User: How can an antibody grip a patch that mixes exposed hydrophobic side chains with acidic groups and bare backbone? My target is an Immunity protein 30 domain-containing protein from Micromonosporaceae.

Target: METLLDLARTLASDQFGEQGLAEVRNIEQEFVEVVTFAPADEIVAVLHTVIDENWIGLPVWARNLAYRIACLQRPDDVALLREAATDLRNFGPDWNDIASAMKERAESLEKNQD

Starting Fv: VH: QVQLQESGPGLVKPSETLSLTCTVSGFFEKKDEWHWVRQAPGKGLEWLGVIDVRGNRMYNTPFTSRLTISVDTSKNQFSLKLSSVTAADTAVYYCARGVKNIIEHWGQGTLVTVSS VL: EIVLTQSPDFQSVTPKEKVTITCRASQSVRNKLHWYQQKPDQSPKLLIKHASTLESGIPSRFSGSGSGTDFTLTINSLEAEDAATYYCQQSVQMPATFGQGTKLEIK

Modelled complex:
């Protein structure tokens, strides 16, 4: 079984997609399975590592899934919500609704944290 | 080696969309990233965004609501559209080739003036 | 975002002199700091990547040093053709950012 980091690096590679269609689908499915059960700390560390290596390599669907799973485990983590919203906004307007919802939740939590 | 050429209208009216195309000659590799950078007259360089050959793209934060970068690999072209322009968008626009986020080769630049 | 502050903004220099230009980052950029030269009415040209690696075709009088937050571009014996504006650029995190530029003019 490959680690979440190994799978994320594979998805982010400029070589990804040159495999056969079945292999590409298998890698995507394994990423979904592994990230779904990964702890939020691991997800965030993997995201930071892979995005640092290549800003745009990791596909938007994978980033969105990973951030959302981490945020579900940490629903009151303002910093994580803001990070996720910022990352999605940088991919253009198709993701703005999701990014805005994360930002609004972060702002609500900040207002209520006393 | 690789040569880049910007093309598009040099004059755009306020509130309209600035549209530019970069034509790339020479070798086209999967590791290549295609950047847009602009320079207002007498000012420094401002990075706008990047796209790779798979269509993954990212934009500088102030532009995320107005900027679209696209690529057409069959024509060796990538393009920029910047909506709702104002005089502040008057600049020389450069397209550029990069690898691993380092911008290595620049086009000659094209001046776009936003004026009534 | 990471702010890059260059110094000086402008310098009038005599040929054959040693010139140093600095770039200070608001947070560590490790060695992912690059230098560009822009001659008047021309596009920028990459001089140095990864703080100190000289790009192919660039004269050996150019050198770079530094890591973390403090970086230096050095021209060991300035030639008249080196009159240009010099920019540093970081590639450690999005967005890519440039220093404000250092303009060198020949006395």
């Amino acid at each position: 079984m490959e680690t979440l980091l190994d799978l994320a690096r594979t998805l982010a590679s400029d070589q990804f997609g040159e495999q056969g269609l079945a292999e590409v689908r298998n890698i995507e499915q394994e990423f979904v399975e592994v990230v779904t059960f990964a702890p939020a700390d691991e997800i965030v560390a993997v995201l930071h590592t892979v995005i640092d290596e290549n800003w745009i390599g990791l596909p938007v669907w994978a980033r969105n899934l990973a951030y959302r799973i981490a945020c579900l485990q940490r629903p009151d983590d303002v910093a994580l919500l803001r990070e996720a919203a910022t990352d999605l906004r940088n991919f253009g307007p198709d993701w703005n609704d999701i990014a805005s919802a994360m930002k609004e939740r972060a702002e609500s939590l900040e207002k209520n944290q006393d | 080696q690789v040569q880049l050429q910007e093309s598009g209208p040099g004059l755009v009216k306020p509130s309209e969309t600035l549209s530019l195309t970069c034509t790339v000659s020479g070798f086209f590799e999967k590791k290549d990233e295609w950047h847009w950078v602009r320079q207002a007259p007498g000012k420094g360089l401002e990075w706008l965004g990047v796209i790779d050959v798979r269509g993954n793209r990212m934009y500088n934060t102030p532009f995320t609501s107005r900027l679209t970068i696209s690529v057409d690999t069959s024509k060796n072209q990538f393009s920029l559209k910047l909506s709702s322009v104002t005089a502040a968008d008057t600049a020389v626009y450069y397209c550029a080739r990069g690898v691993k986020n380092i911008i290595e080769h620049w086009g000659q630049g094209t001046l776009v003036t936003v004026s009534s | 975002e990471i702010v890059l502050t260059q110094s000086p903004d402008f310098q009038s220099v005599t040929p054959k002199e040693k010139v140093t230009i600095t770039c200070r980052a608001s947070q560590s950029v490790r060695n992912k700091l690059h230098w560009y030269q822009q001659k008047p009415d021309q596009s920028p040209k990459l001089l140095i990547k990864h703080a100190s690696t000289l790009e192919s075709g660039i004269p050996s009088r150019f050198s770079g040093s530094g890591s973390g937050t403090d970086f230096t571009l050095t021209i060991n014996s300035l030639e008249a053709e080196d009159a240009a504006t010099y920019y540093c650029q970081q590639s450690v995190q999005m967005p890519a950012t440039f220093g404000q530029g250092t303009k060198l003019e020949i006395k």

Advisor: It has to cover the greasy groups while giving the polar ones partners to replace water. All structures and binding effects here come from computation rather than measurement. HC and LC mark the binder's heavy and light chains, each numbered sequentially; unmarked residues are the target's.

Initially, HC Trp47, HC Met58 and both CDR3 loops surround Trp55, while CDR-H2 covers Ile56 and reaches Asn90 and Phe91. HC Lys30 pairs with Glu18, and LC Arg30 with Asp52.

User: With HC R54E and HC Y59T, does the binder become less sticky?

Advisor: Yes, it is predicted to be less sticky. In the starting CDR-H2, HC Arg54 hydrogen-bonds to the Ser13 and Gly57 backbone, and HC Tyr59 bonds backbone to backbone with Asn90. The mutant cannot be placed reliably, so its contacts are unknown.

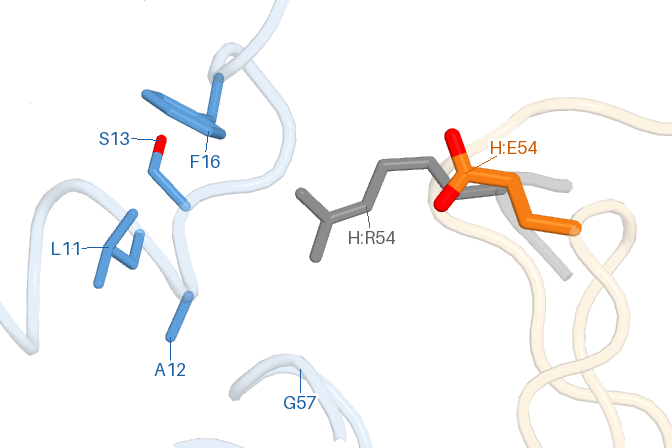
HC R54E near Ser13 and Gly57, with the old side chain gray, the new one orange and target residues blue. The close-ups each come from a single predicted structure, whose polar contacts are dashed; the text follows the consensus of the predictions, so the two can differ.

User: Characterise the outcome of HC D52L with HC Y59L.

Advisor: Essentially unchanged predicted binding. HC Leu52 rests against Ile56 as the aspartate does, and HC Leu59 keeps the backbone bond to Asn90, which apparently needs no tyrosine ring.

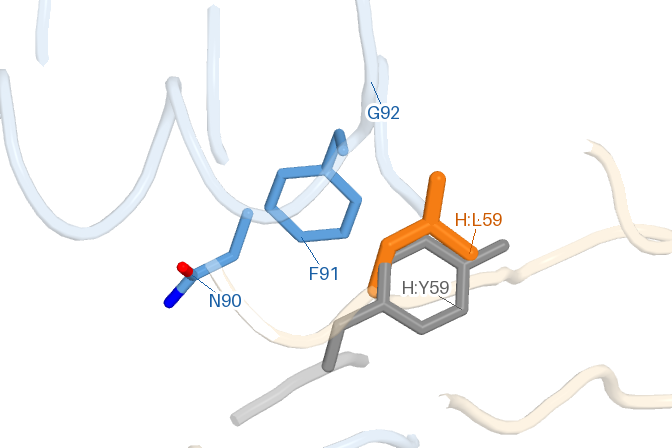
HC Y59L beside Asn90, Phe91 and Gly92.

User: Does HC K30N strengthen or weaken the complex?

Advisor: Neither, as modelled. This CDR-H1 position trades its Glu18 salt bridge for hydrogen bonds to Glu18 and the Asp14 backbone, plausibly an even exchange.

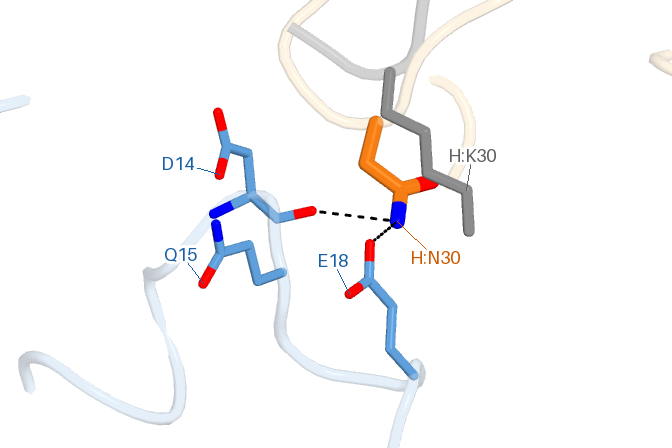
HC K30N beside Asp14 and Glu18.

User: Would dropping HC K31D with HC I102V mean missing a better binder?

Advisor: No, it is expected to bind about the same. HC position 31 only grazes Asp14 with either charge, and HC position 102 in CDR-H3 makes no lasting contact either way.

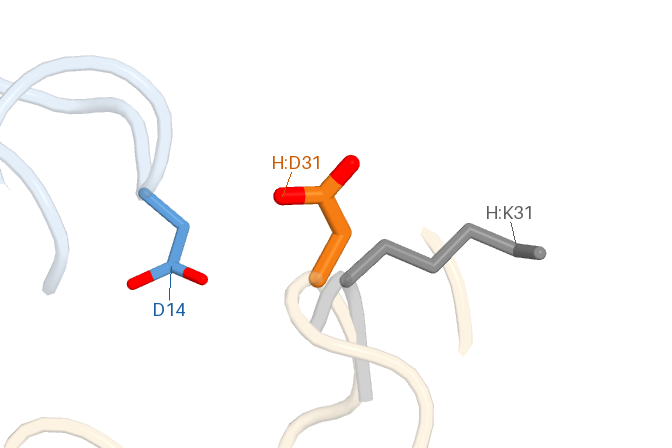
HC K31D near Asp14, with the old binder superimposed.

User: Is HC N101Q with LC M94Y harmful or helpful?

Advisor: Neither, the predictions suggest. Both CDR3 positions stay against Trp55. The glutamine adds hydrogen bonds to Asn54 and Trp55, and the tyrosine to Asn90, but these may merely repay the cost of displacing water.

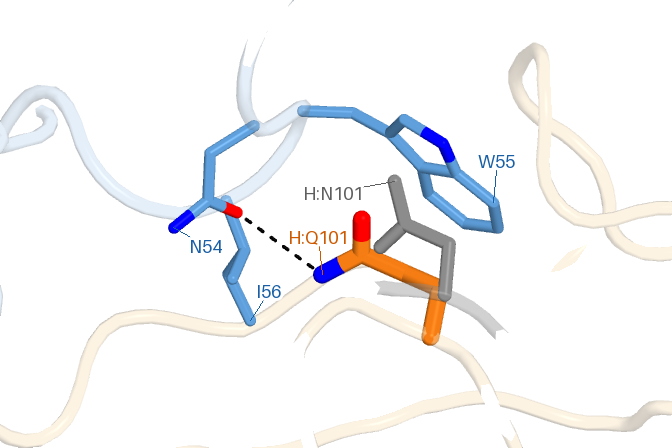
HC N101Q beside Asn54 and Trp55.

User: Is HC K31F with HC N56M an upgrade?

Advisor: More of a predicted sidegrade. The phenylalanine settles against Asp14. In CDR-H2, the methionine reaches Phe91 but gives up asparagine's hydrogen bond to the Ile56 backbone, so gains and losses may cancel.

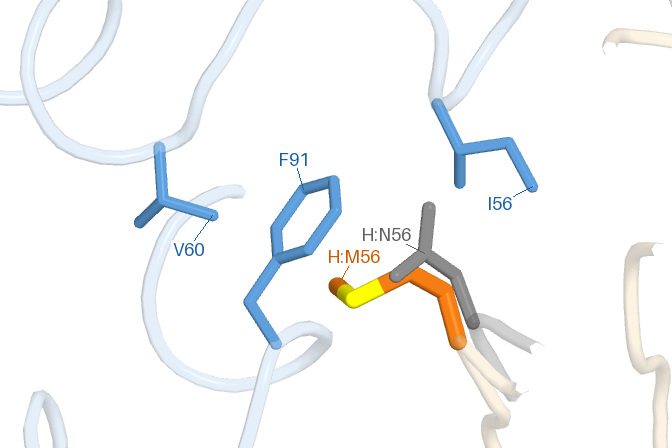
HC N56M near Ile56 and Phe91, with the old binder superimposed.

User: Do HC R54S and HC R57I make the binder less sticky?

Advisor: Yes, predicted binding falls. These CDR-H2 substitutions remove one arginine that bonds to target backbone and another that only skims Ile56, Asn90 and Phe91. No dependable arrangement emerges, and the blame cannot be divided.

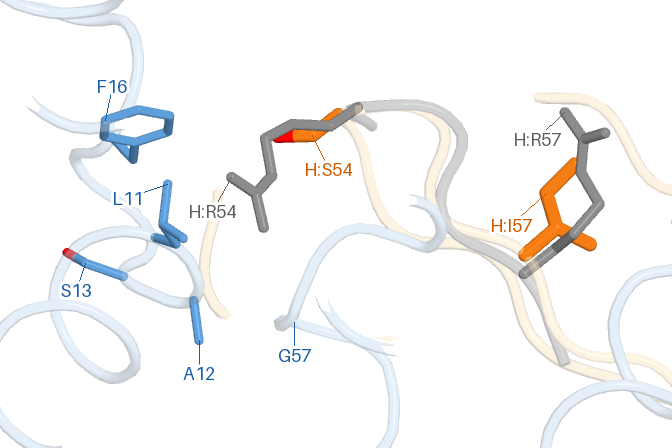
HC R54S and HC R57I, with Ser13 and Gly57.

User: Characterise the outcome of HC N56Q.

Advisor: Improved predicted binding, so this mutant replaces the starting design as the current lead. Glutamine keeps the Ile56 packing and backbone bond, adds a bond to the Leu58 backbone and reaches Phe91. HC Arg54 also gains a bond to the Ile56 backbone. Glutamine probably suits this spot by combining methionine's reach with asparagine's amide.

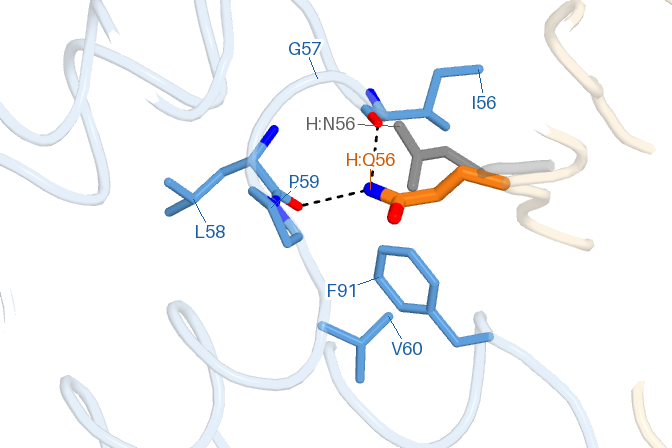
HC N56Q among Ile56, Leu58 and Phe91.

User: Does HC R54F with HC M58S strengthen or weaken that complex?

Advisor: It weakens it, by prediction. Phenylalanine leans on Asp14 but cannot supply arginine's bonds to the Ile56 and Gly57 backbone. Serine bonds to the Asn90 backbone but loses methionine's hold on Ile56 and Phe91. Either loss could matter.

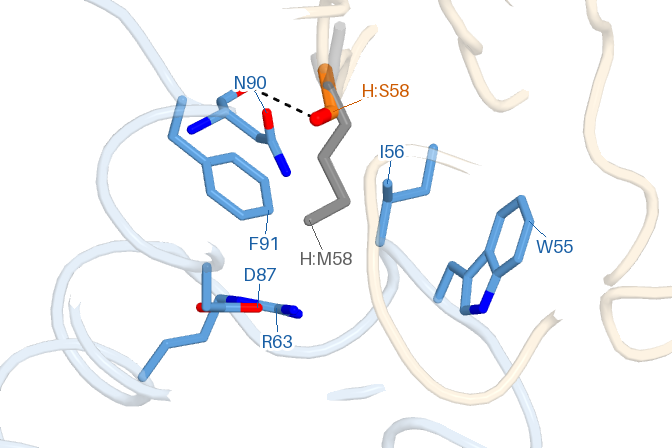
HC M58S near Ile56, Asn90 and Phe91.

User: I'm tempted to drop HC E33D. Would I miss a better binder?

Advisor: No, computed binding is about the same. Both acids sit at the fringe of the site near Asn54, and the shorter one also brushes Ile56.

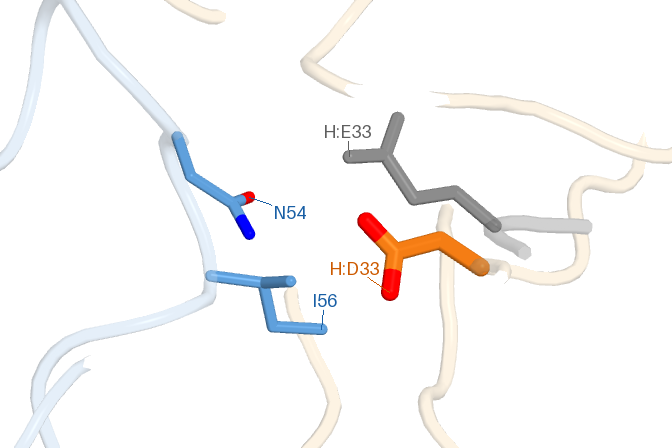
HC E33D near Asn54 and Ile56.

User: Is HC R54E alone harmful or helpful?

Advisor: Harmful, according to the prediction. The bonds to the Ile56 and Gly57 backbone vanish, and glutamate finds no stable partner. The salt bridge from LC Lys32 to Asp52 goes too. Arginine can donate hydrogen bonds to backbone carbonyls whereas glutamate cannot, which likely explains the decline.

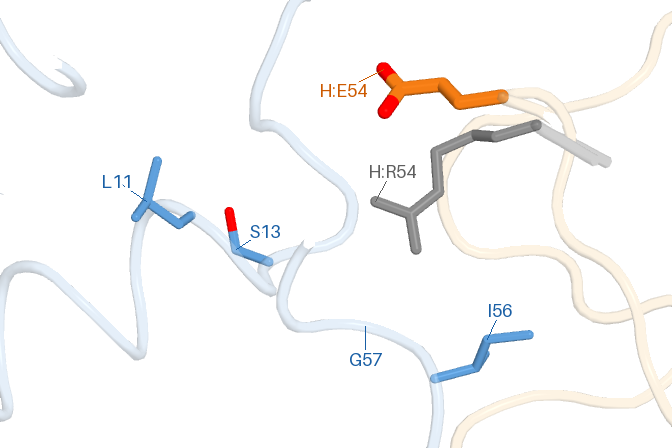
HC R54E near Ile56 and Gly57.

User: Is LC Q93E an upgrade?

Advisor: No, a modelled sidegrade. Charged or neutral, this CDR-L3 residue hardly reaches Trp55.

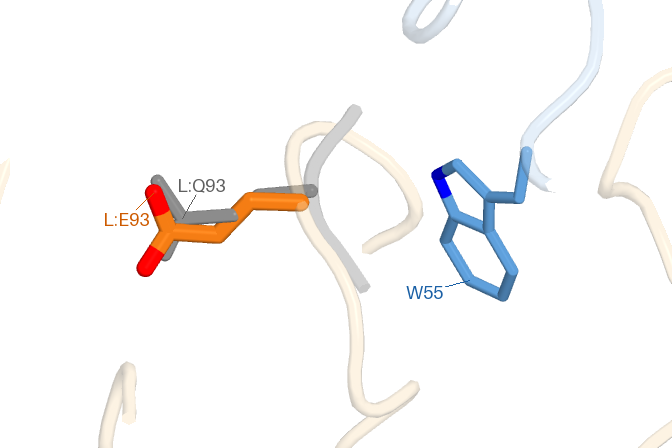
LC Q93E near Trp55.

User: With HC E33Q and LC M94V, does the binder become less sticky?

Advisor: No, it is predicted to be stickier, and becomes the current lead. In CDR-H1, HC Gln33 turns a glancing contact with Asn54 into a hydrogen bond, while LC Val94 still meets Trp55 and Asn90. HC His35 joins the packing around Trp55, and HC Asn101 bonds to the Ile51 backbone. Shedding a negative charge near an acidic surface may help, as may the compact valine, but neither is tested alone.

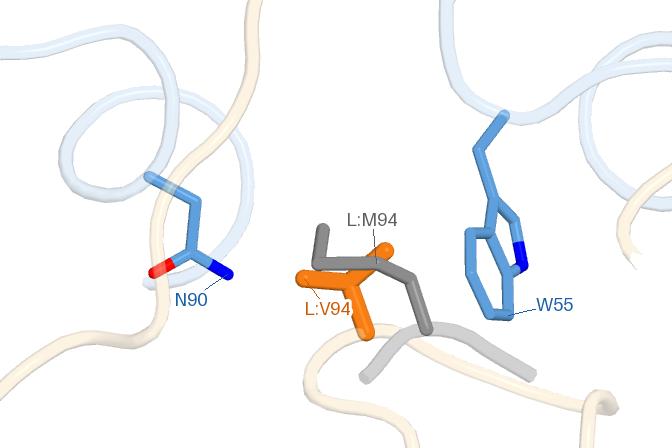
LC M94V beside Trp55 and Asn90.

User: Characterise the outcome of HC K30S with LC Q93E.

Advisor: About the same predicted binding. Serine keeps contact with Asp14 but loses the Glu18 salt bridge, which again looks dispensable. LC Glu93 stays marginal to Trp55.

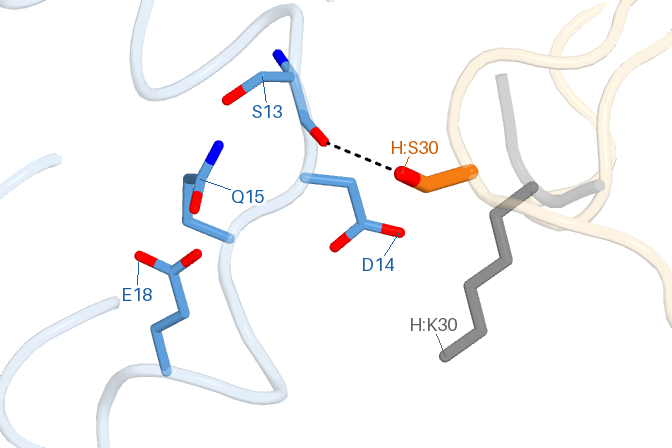
HC K30S near Asp14 and Glu18.

User: Does HC V50I with HC N101Y strengthen or weaken the complex?

Advisor: It greatly weakens the modelled complex. HC Ile50 in CDR-H2 still touches Ile56. Tyrosine bonds to Asn54 and the Trp55 and Ile56 backbone, but forfeits asparagine's bonds to the Ile51 and Asp52 backbone. HC Gln33 also loses Asn54, and HC His35 loses Trp55. Enlarging two central residues may crowd the interface, though their shares are unknown.

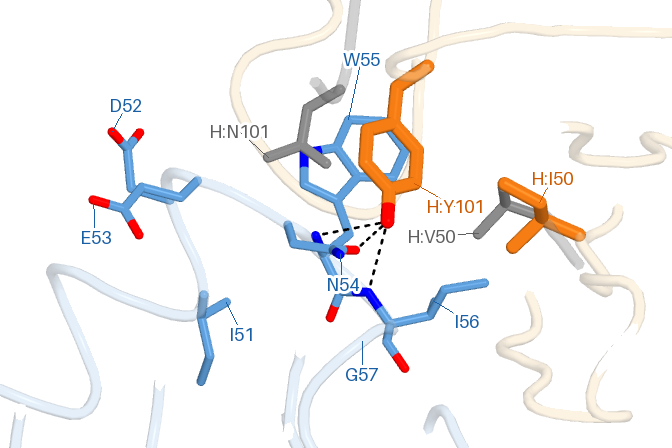
HC N101Y and HC V50I beside the stretch from Ile51 to Gly57.

User: Would dropping HC K31R with LC S91F mean missing a better binder?

Advisor: No, drop it; predicted binding declines. Arginine keeps lysine's main-chain bond to Asp14 and adds packing there. In CDR-L3, phenylalanine keeps serine's main-chain bond and packing with Trp55. HC His35 loses Trp55, perhaps through crowding, but the contacts offer no clear explanation.

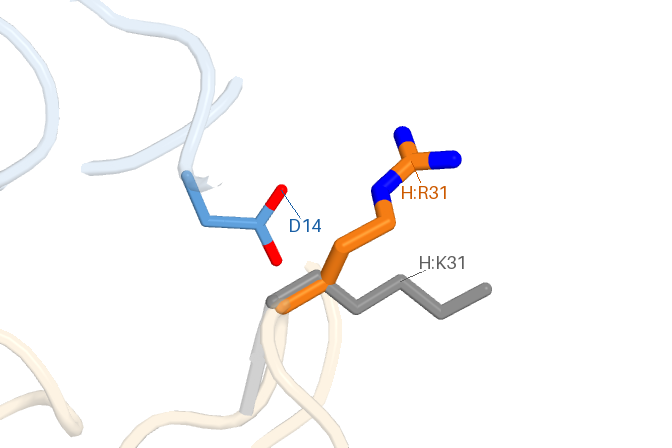
HC K31R beside Asp14.

User: Is HC R57P with LC V92A an upgrade?

Advisor: Yes, a predicted upgrade, and it becomes the current lead. Both positions remain peripheral, the proline near Asn90 and Phe91 and the alanine near Asp52. HC Gln56 gains contact with Val60, while bonds to the Ile56 and Leu58 backbone and the packing of HC His35 are lost. The contacts do not account for the gain; proline might stiffen CDR-H2, but its effect is not isolated.

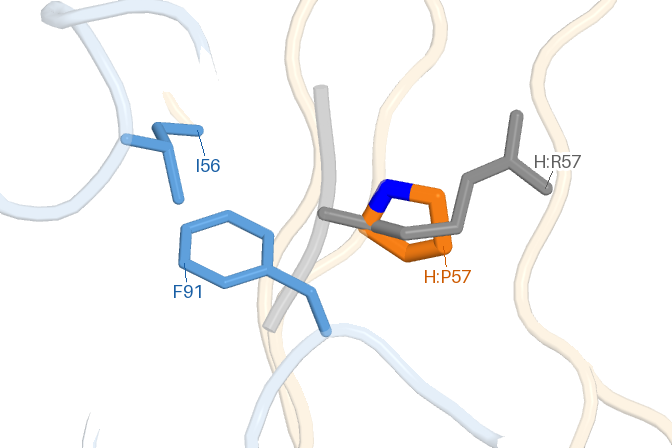
HC R57P near Ile56 and Phe91.

User: Which design is best overall?

Advisor: The one carrying HC E33Q, HC N56Q, HC R57P, LC V92A and LC M94V. It is predicted to bind far better than the start, with a confidently modelled interface.

Its sequence: VH: QVQLQESGPGLVKPSETLSLTCTVSGFFEKKDQWHWVRQAPGKGLEWLGVIDVRGQPMYNTPFTSRLTISVDTSKNQFSLKLSSVTAADTAVYYCARGVKNIIEHWGQGTLVTVSS VL: EIVLTQSPDFQSVTPKEKVTITCRASQSVRNKLHWYQQKPDQSPKLLIKHASTLESGIPSRFSGSGSGTDFTLTINSLEAEDAATYYCQQSAQVPATFGQGTKLEIK

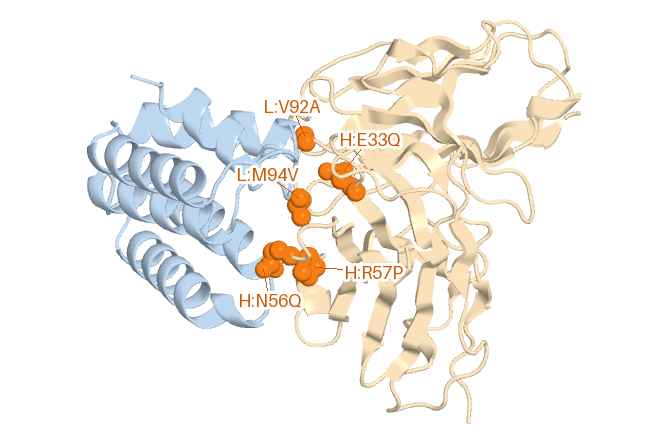
The final complex, with the target pale blue, the binder pale orange and substituted side chains as orange spheres.

User: What does this target want from a binder?

Advisor: The predictions favor a snug enclosure for Trp55, built from HC Trp47, HC Met58, HC Asn101 and the small LC Ser91, LC Val94 and LC Ala96. HC Val50 and HC Met58 give Ile56 hydrophobic cover.

Around that core, they favor hydrogen-bond donors: arginine at HC 54 for target backbone, a long amide at HC 56 reaching Val60 and Phe91, and neutral amides at HC 33 and HC 101 near Asn54. LC Arg30 and LC Lys32 pair with Asp52. Proline at HC 57 and alanine at LC 92 are favored together, while HC 30 and LC 93 tolerate change.

They argue against replacing HC Arg54, particularly with an acid. On the less direct evidence of paired substitutions, they also discourage shrinking HC Met58 or adding bulky aromatics beside Trp55 at HC 101 or LC 91.